Redesigning a minibinder against a DUF7336 protein

The target is a bacterial DUF7336 domain-containing protein.

Target sequence: MTHVFLLWHTHEDEDLPGGEDVKLLGVYSSYLKAEEALNASLTQPGFRDQPAGLEIATYELDRREWTEGYITVRKE

Starting binder sequence: MRERMIQLGRDLARAVLELEAQGESDDTPIDVTMAKFDEGTAGLSRREIERYTPYVARGMAQAFEEANS

Backbone model:
Amino acid sequence: MTHVFLLWHTHEDEDLPGGEDVKLLGVYSSYLKAEEALNASLTQPGFRDQPAGLEIATYELDRREWTEGYITVRKE
Amino acid sequence: MRERMIQLGRDLARAVLELEAQGESDDTPIDVTMAKFDEGTAGLSRREIERYTPYVARGMAQAFEEANS
């Protein structure tokens, strides 16, 4: 497994610090599953009201900065 | 914090996989995911959440691989 897929929703709310609320709706092992969940979310009232807030983010598990000891490989 | 975020990712993925195994594939996994993530990141700024999301993703991957083995 090299990637995971996260379904996010950003809800704008002026009563919140920063004016936005970010929710994680789901985590999936494939893009297809994330896309199916996104479509299913559109049937829910809160997400249906702001469908543009729905996003699928792809995270590569093999990120160099944490596997390479990027910060911890200090010669100094 | 890194370890806590990895554990959060494991918890999230396991909860979703368990619900899917029970036949839940609609609103219930979404509600559970939102509640667990909000609880696990309580008190973090948006910038902090973005910083630690890669660790959450690592934990999710661990749980997905476990279920797939």

All structures and effects on binding described here are a prediction model's best guesses, not measurements.

The first step makes two replacements in the binder's third helix, R46V and R58W. When they are modeled, the complex is about as stable as that of the parent, meaning the best design so far, which stays unchanged. Val46 still touches target Glu20 and Val22 but loses arginine's salt bridge to Glu20, while Trp58 settles against target Leu61, Trp66 and Ile71. Gains and losses may cancel.

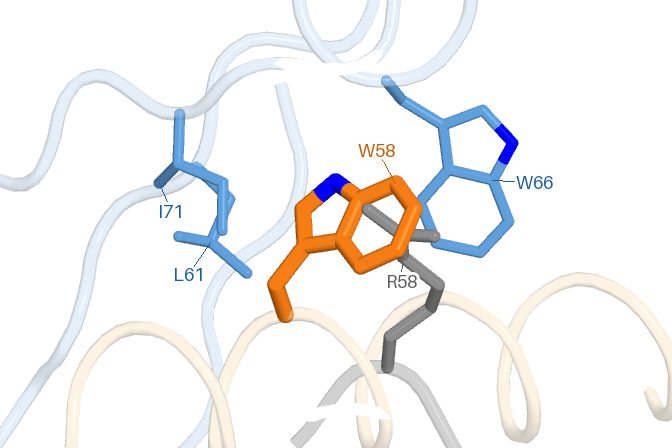
R58W beside target Leu61, Trp66 and Ile71, with the old side chain gray, the new one orange and target residues blue. The close-ups each come from a single predicted structure, whose polar contacts are dashed; the text counts only contacts that most of the models share.

In terms of predicted binding, R58E is neither a gain nor a loss relative to the parent. Arg58 only grazes target Leu61 and Trp66, and Glu58 grazes just Leu61. Tolerance of a charge reversal suggests that charge matters little here.

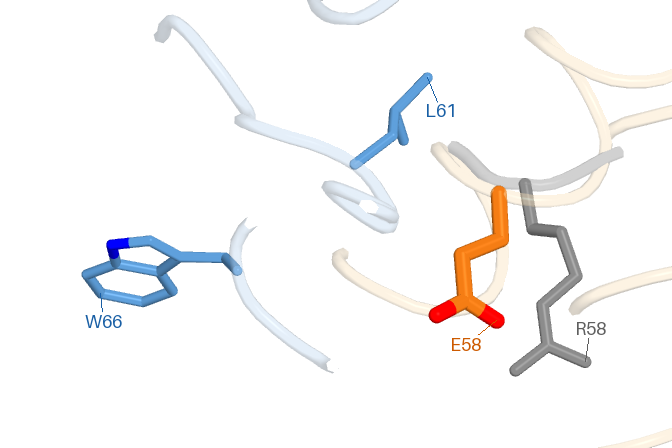
R58E with target Leu61 and Trp66.

If we introduce D27F and F37W in the second helix, we can expect steady binding. Phe27 trades a hydrogen bond to target Gln44 for contact with Ser41, Gln44 and Phe47. Trp37 lies against target Trp8 and Leu24, as phenylalanine does. The added bulk brings no evident benefit, and neither replacement is kept.

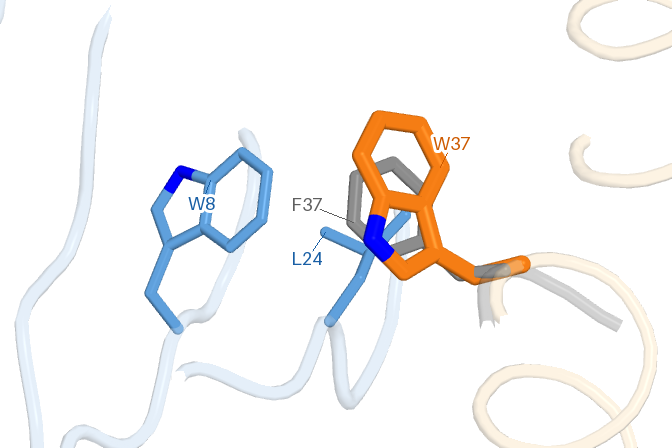
F37W with target Trp8 and Leu24.

Relative to the parent, R58Y is predicted to bind about the same. Tyr58 rests against target Trp66, but binder Ala61 loses contact with target Leu61. An aromatic ring here seems to redistribute contacts without net benefit, so the parent stays.

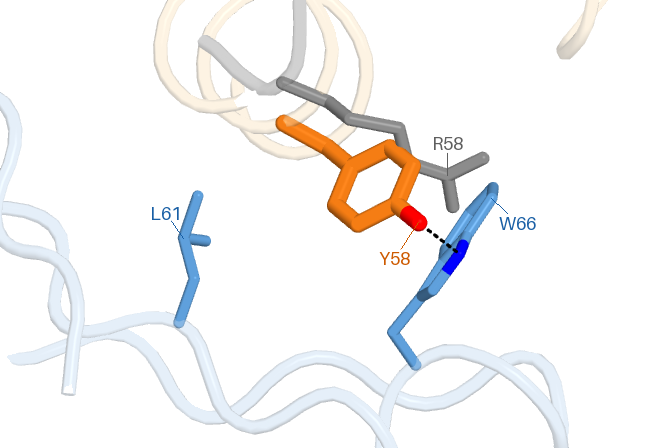
R58Y with target Leu61 and Trp66.

The computed consequence of D27V is preserved binding. Val27 still touches target Gln44 but cannot form aspartate's hydrogen bond, which suggests that the bond is worth little. Polar groups at a surface can often bond with water just as well. The starting design remains the parent.

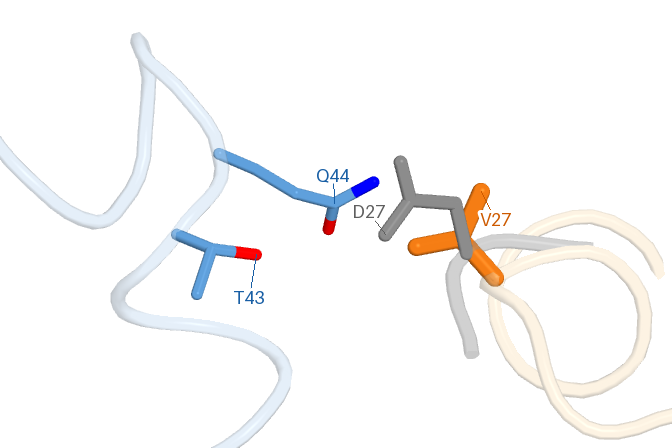
D27V with target Thr43 and Gln44.

When A13L in the first helix and D38Y in the second are modeled, the complex is greatly destabilized, and the pair is dropped. In the parent, Ala13 brushes target Val27 and Asp38 forms a salt bridge with target Lys23. The variant cannot be placed reliably on the target, so its contacts are unknown. Loss of the charge pair and crowding by either larger side chain are both plausible causes.

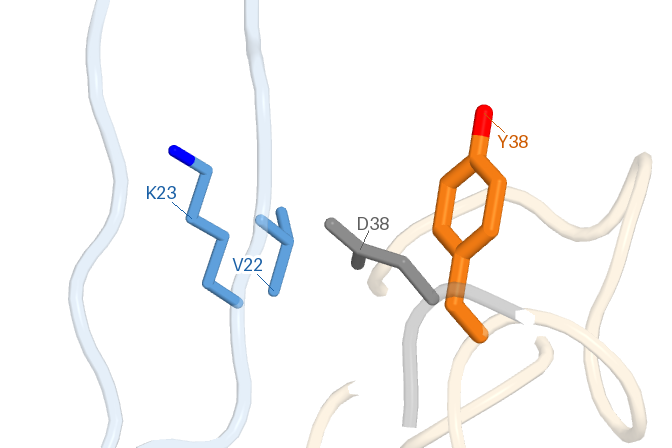
D38Y with target Val22 and Lys23.

In terms of predicted binding, M60V in the third helix is an improvement over the parent. Met60 contacts target Leu6 and Val27, whereas Val60 contacts Val4 and Val27. Binder Leu12 and Val16 now reach target Val27 too, and binder Pro54 meets target Ile71. The compact valine may let the helices sit closer to these hydrophobic strand residues. This design becomes the parent.

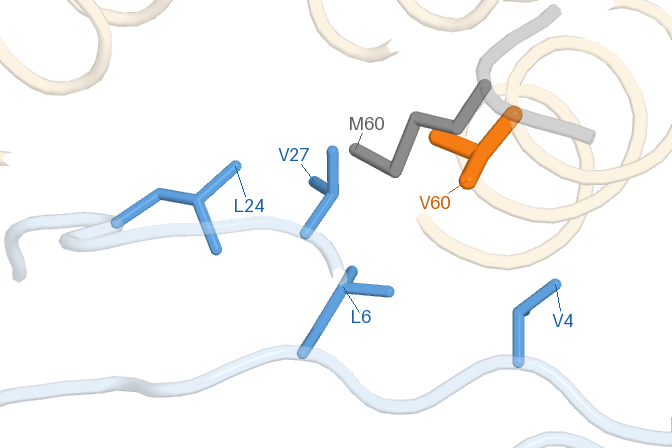
M60V with target Val4, Leu6, Leu24 and Val27.

If we introduce A13I and D31K, we can expect looser binding. Ile13 only skims target Val27, like alanine, and Lys31 in the second helix gives up a faint contact with target Gln44. Binder Leu12 and Val16 both lose their hold on target Val27. Bulk at position 13 may push the first helix away, though the lysine could also be responsible. Both are discarded.

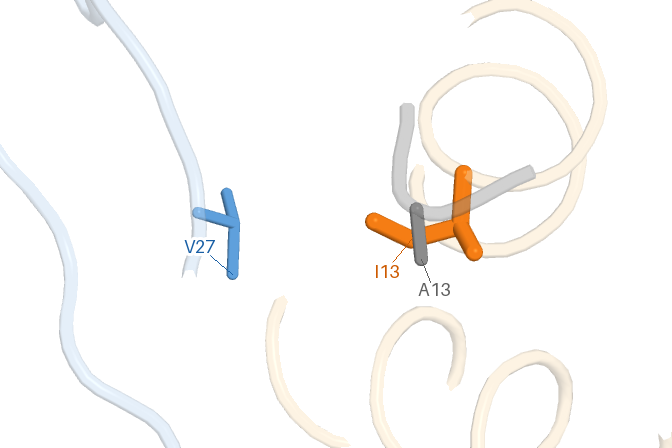
A13I with target Val27.

Relative to the parent, D26P probably binds the same, according to the model. Asp26, early in the second helix, has no lasting target contact. Proline, often tolerated at the start of a helix, reaches target Ala37, but binder Asp27 loses its hydrogen bond to target Gln44. The parent is retained.

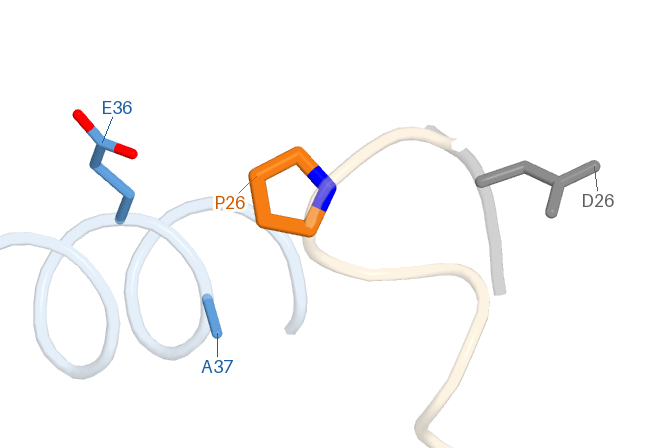
D26P with target Glu36 and Ala37, the old binder overlaid on the new pose.

The predicted consequence of V16I with D27V is preserved binding. Though larger, Ile16 touches target Val27 less than valine does. Binder Val27 again keeps contact with target Gln44 without the hydrogen bond. Neither loss appears costly, and neither replacement is adopted.

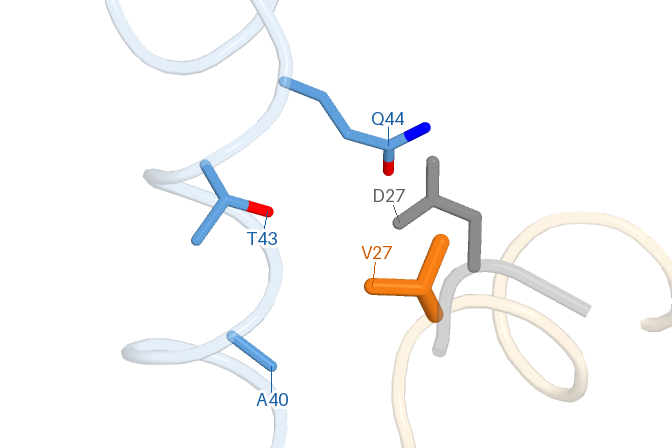
D27V with target Ala40, Thr43 and Gln44.

When F37W and R58E are modeled together, the stability of the complex is essentially unaffected. Trp37 keeps phenylalanine's partners, target Trp8 and Leu24. Arg58 leans on target Trp66 in this parent, while Glu58 only grazes it and Leu61, apparently at little cost. The parent stands.

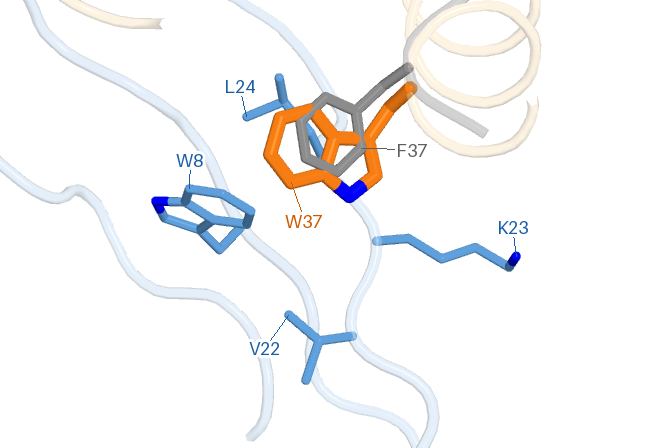
F37W with target Trp8, Val22, Lys23 and Leu24.

In terms of computed binding, F37W alone is neither a gain nor a loss. Either ring covers target Trp8 and Leu24, although with tryptophan binder Val16 slips off target Val27 and binder Asp27 loses its hydrogen bond. Phenylalanine seems large enough for this patch, and it stays.

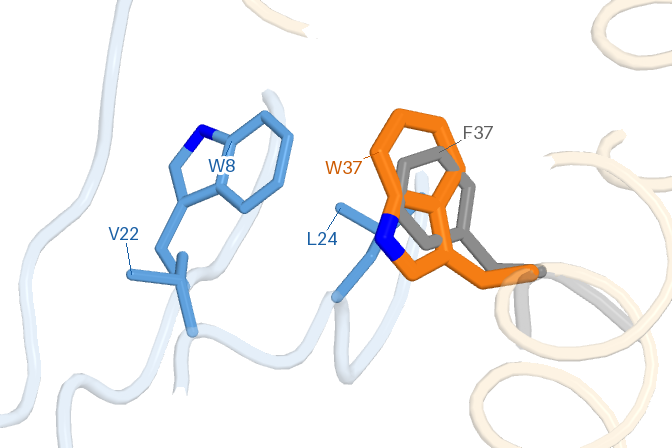
F37W with target Trp8, Val22 and Leu24.

If we introduce A57V and N68L in the third helix, we can expect tighter binding. Ala57 reaches only target Tyr59, but Val57 nestles among Val4, Leu6, Tyr59 and Val73. Binder Arg58 also gains a hydrogen bond to the backbone of target Ile71. Leu68, like asparagine, hardly meets target Met1. Better filling of a hydrophobic hollow by valine is a plausible explanation, but this step does not separate the replacements. Both enter the new parent.

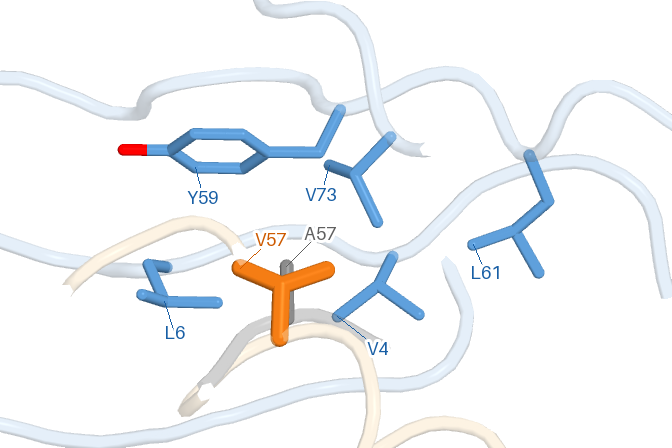
A57V with target Val4, Leu6, Tyr59, Leu61 and Val73.

Relative to the parent, P29Q with R46M is predicted to bind better. Position 29, in the second helix, stays in marginal contact with target Leu25. Met46 gives up the salt bridge to target Glu20 and lies along Glu20 and Val22. Valine had the same partners earlier, alongside R58W, without a gain, so methionine's longer, flexible chain may fit better, or removing proline may help the helix. The contacts do not settle which, and both replacements are carried forward.

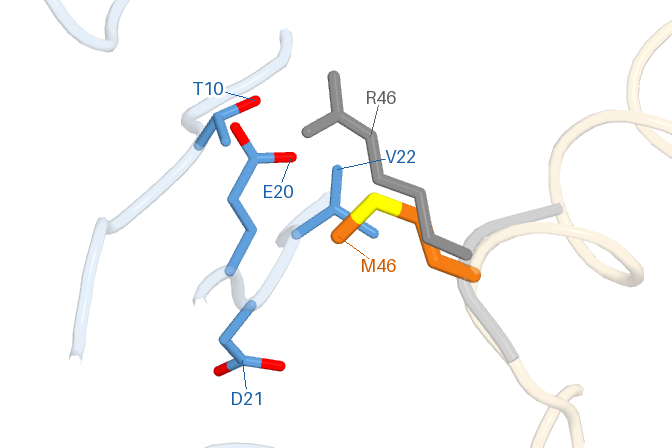
R46M with target Thr10, Glu20, Asp21 and Val22.

The modeled consequence of D26L with I30Y in the second helix is weakened binding. Leu26 makes less contact with target Ala40 than aspartate does. Tyr30 keeps isoleucine's partners, target Leu25 and Ser41, adds Ala37 and Gln44, and hydrogen bonds to the Ala37 backbone. These richer contacts do not explain the decline, though the large ring might strain the fit. The pair is dropped.

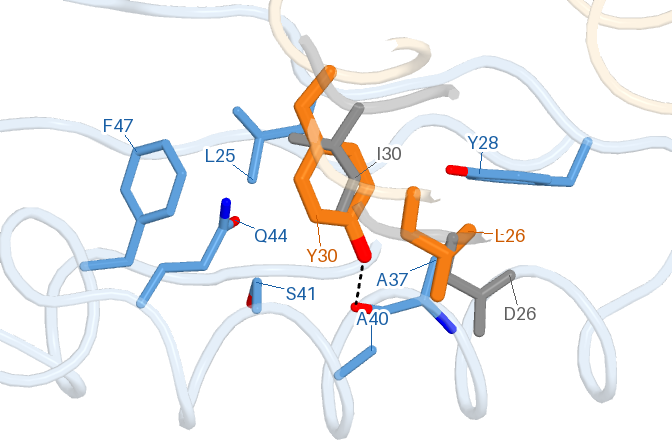
I30Y and D26L with target Leu25, Tyr28, Ala37, Ala40, Ser41, Gln44 and Phe47.

When E20K in the first helix is modeled, the complex is destabilized. Binder Glu20 forms a salt bridge with target Lys33, whereas Lys20 finds no stable partner. The likely reason is that an attractive charge pair has become a repulsive one, so glutamate stays.

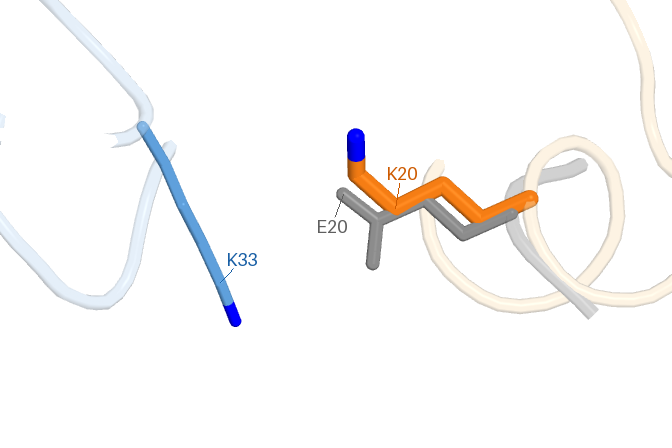
E20K with target Lys33.

In terms of predicted binding, V16I with D27A is level with the parent. Ile16 rests on target Gly26 and Val27, where valine only brushes Val27. Ala27 keeps just a faint touch on target Gln44, in a region that Asp27 hardly engages in this parent. Both positions seem tolerant, and the parent is unchanged.

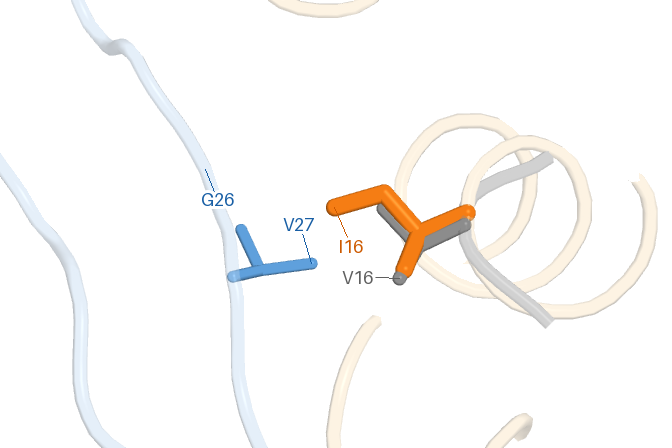
V16I with target Gly26 and Val27.

If we introduce L12I in the first helix, we can expect binding to hold steady. Both isomers offer target Val27 a similar hydrophobic surface. A backbone hydrogen bond appears between binder Met34 and target Leu24 without evident benefit, and Leu12 is retained.

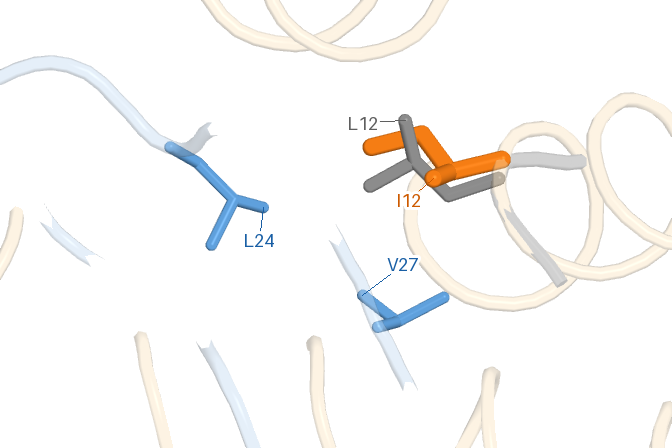
L12I with target Leu24 and Val27.

Relative to the parent, M46R with V57A, which restores two starting residues, is predicted to bind far worse. Arg46 regains its salt bridge to target Glu20, while Ala57 keeps target Tyr59 but loses Val4, Leu6 and Val73. Binder Gln29 and Leu68 are still present, so Met46, Val57 or both appear to matter greatly, although their shares remain unresolved. The reversal is discarded.

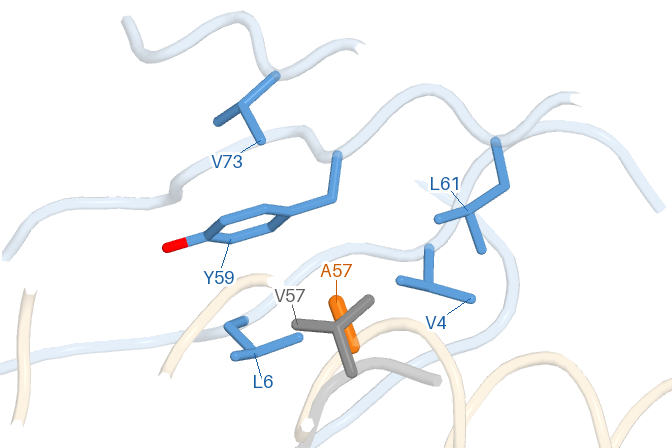
V57A with target Val4, Leu6, Tyr59, Leu61 and Val73.

The best design overall carries P29Q, R46M, A57V, M60V and N68L. It is predicted to bind far better than the starting design, and its interface is modeled with confidence.

Final binder sequence: MRERMIQLGRDLARAVLELEAQGESDDTQIDVTMAKFDEGTAGLSMREIERYTPYVVRGVAQAFEEALS

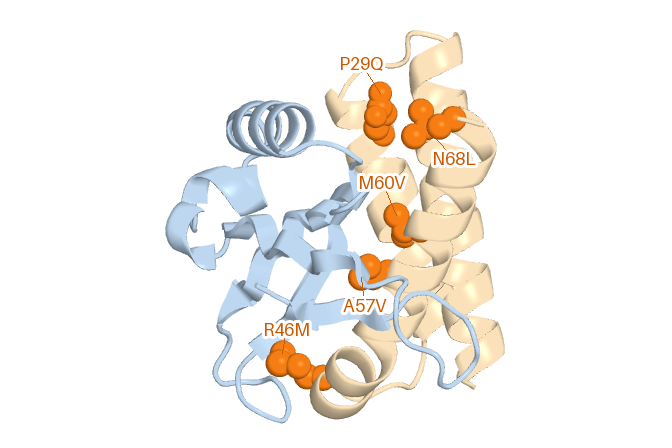
The whole final complex, with the target pale blue, the binder pale orange and side chains that differ from the start as orange spheres.

The predictions favor a binder that covers the target's strands with closely fitting hydrophobic side chains. In the third helix, that means valine at 57 among target Val4, Leu6, Tyr59 and Val73, valine at 60 against target Val4 and Val27, and methionine at 46 along target Glu20 and Val22. Of these, only Val60 was tested alone. In the second helix, Ile30 meets target Leu25 and Ser41, and either phenylalanine or tryptophan at 37 covers target Trp8 and Leu24. Binder Thr33, Met34 and Phe64 also make broad contact, but were never varied.

Around this core, the predictions favor an acidic residue at binder position 20 facing target Lys33 and, less certainly, another at 38 facing target Lys23. Binder positions 27 and 58 accept varied side chains without predicted gain. The changes to avoid are lysine at 20 and the joint return to Arg46 and Ala57. Larger residues at 13 and tyrosine at 30 or 38 are also suspect, though each was tried only as part of a pair.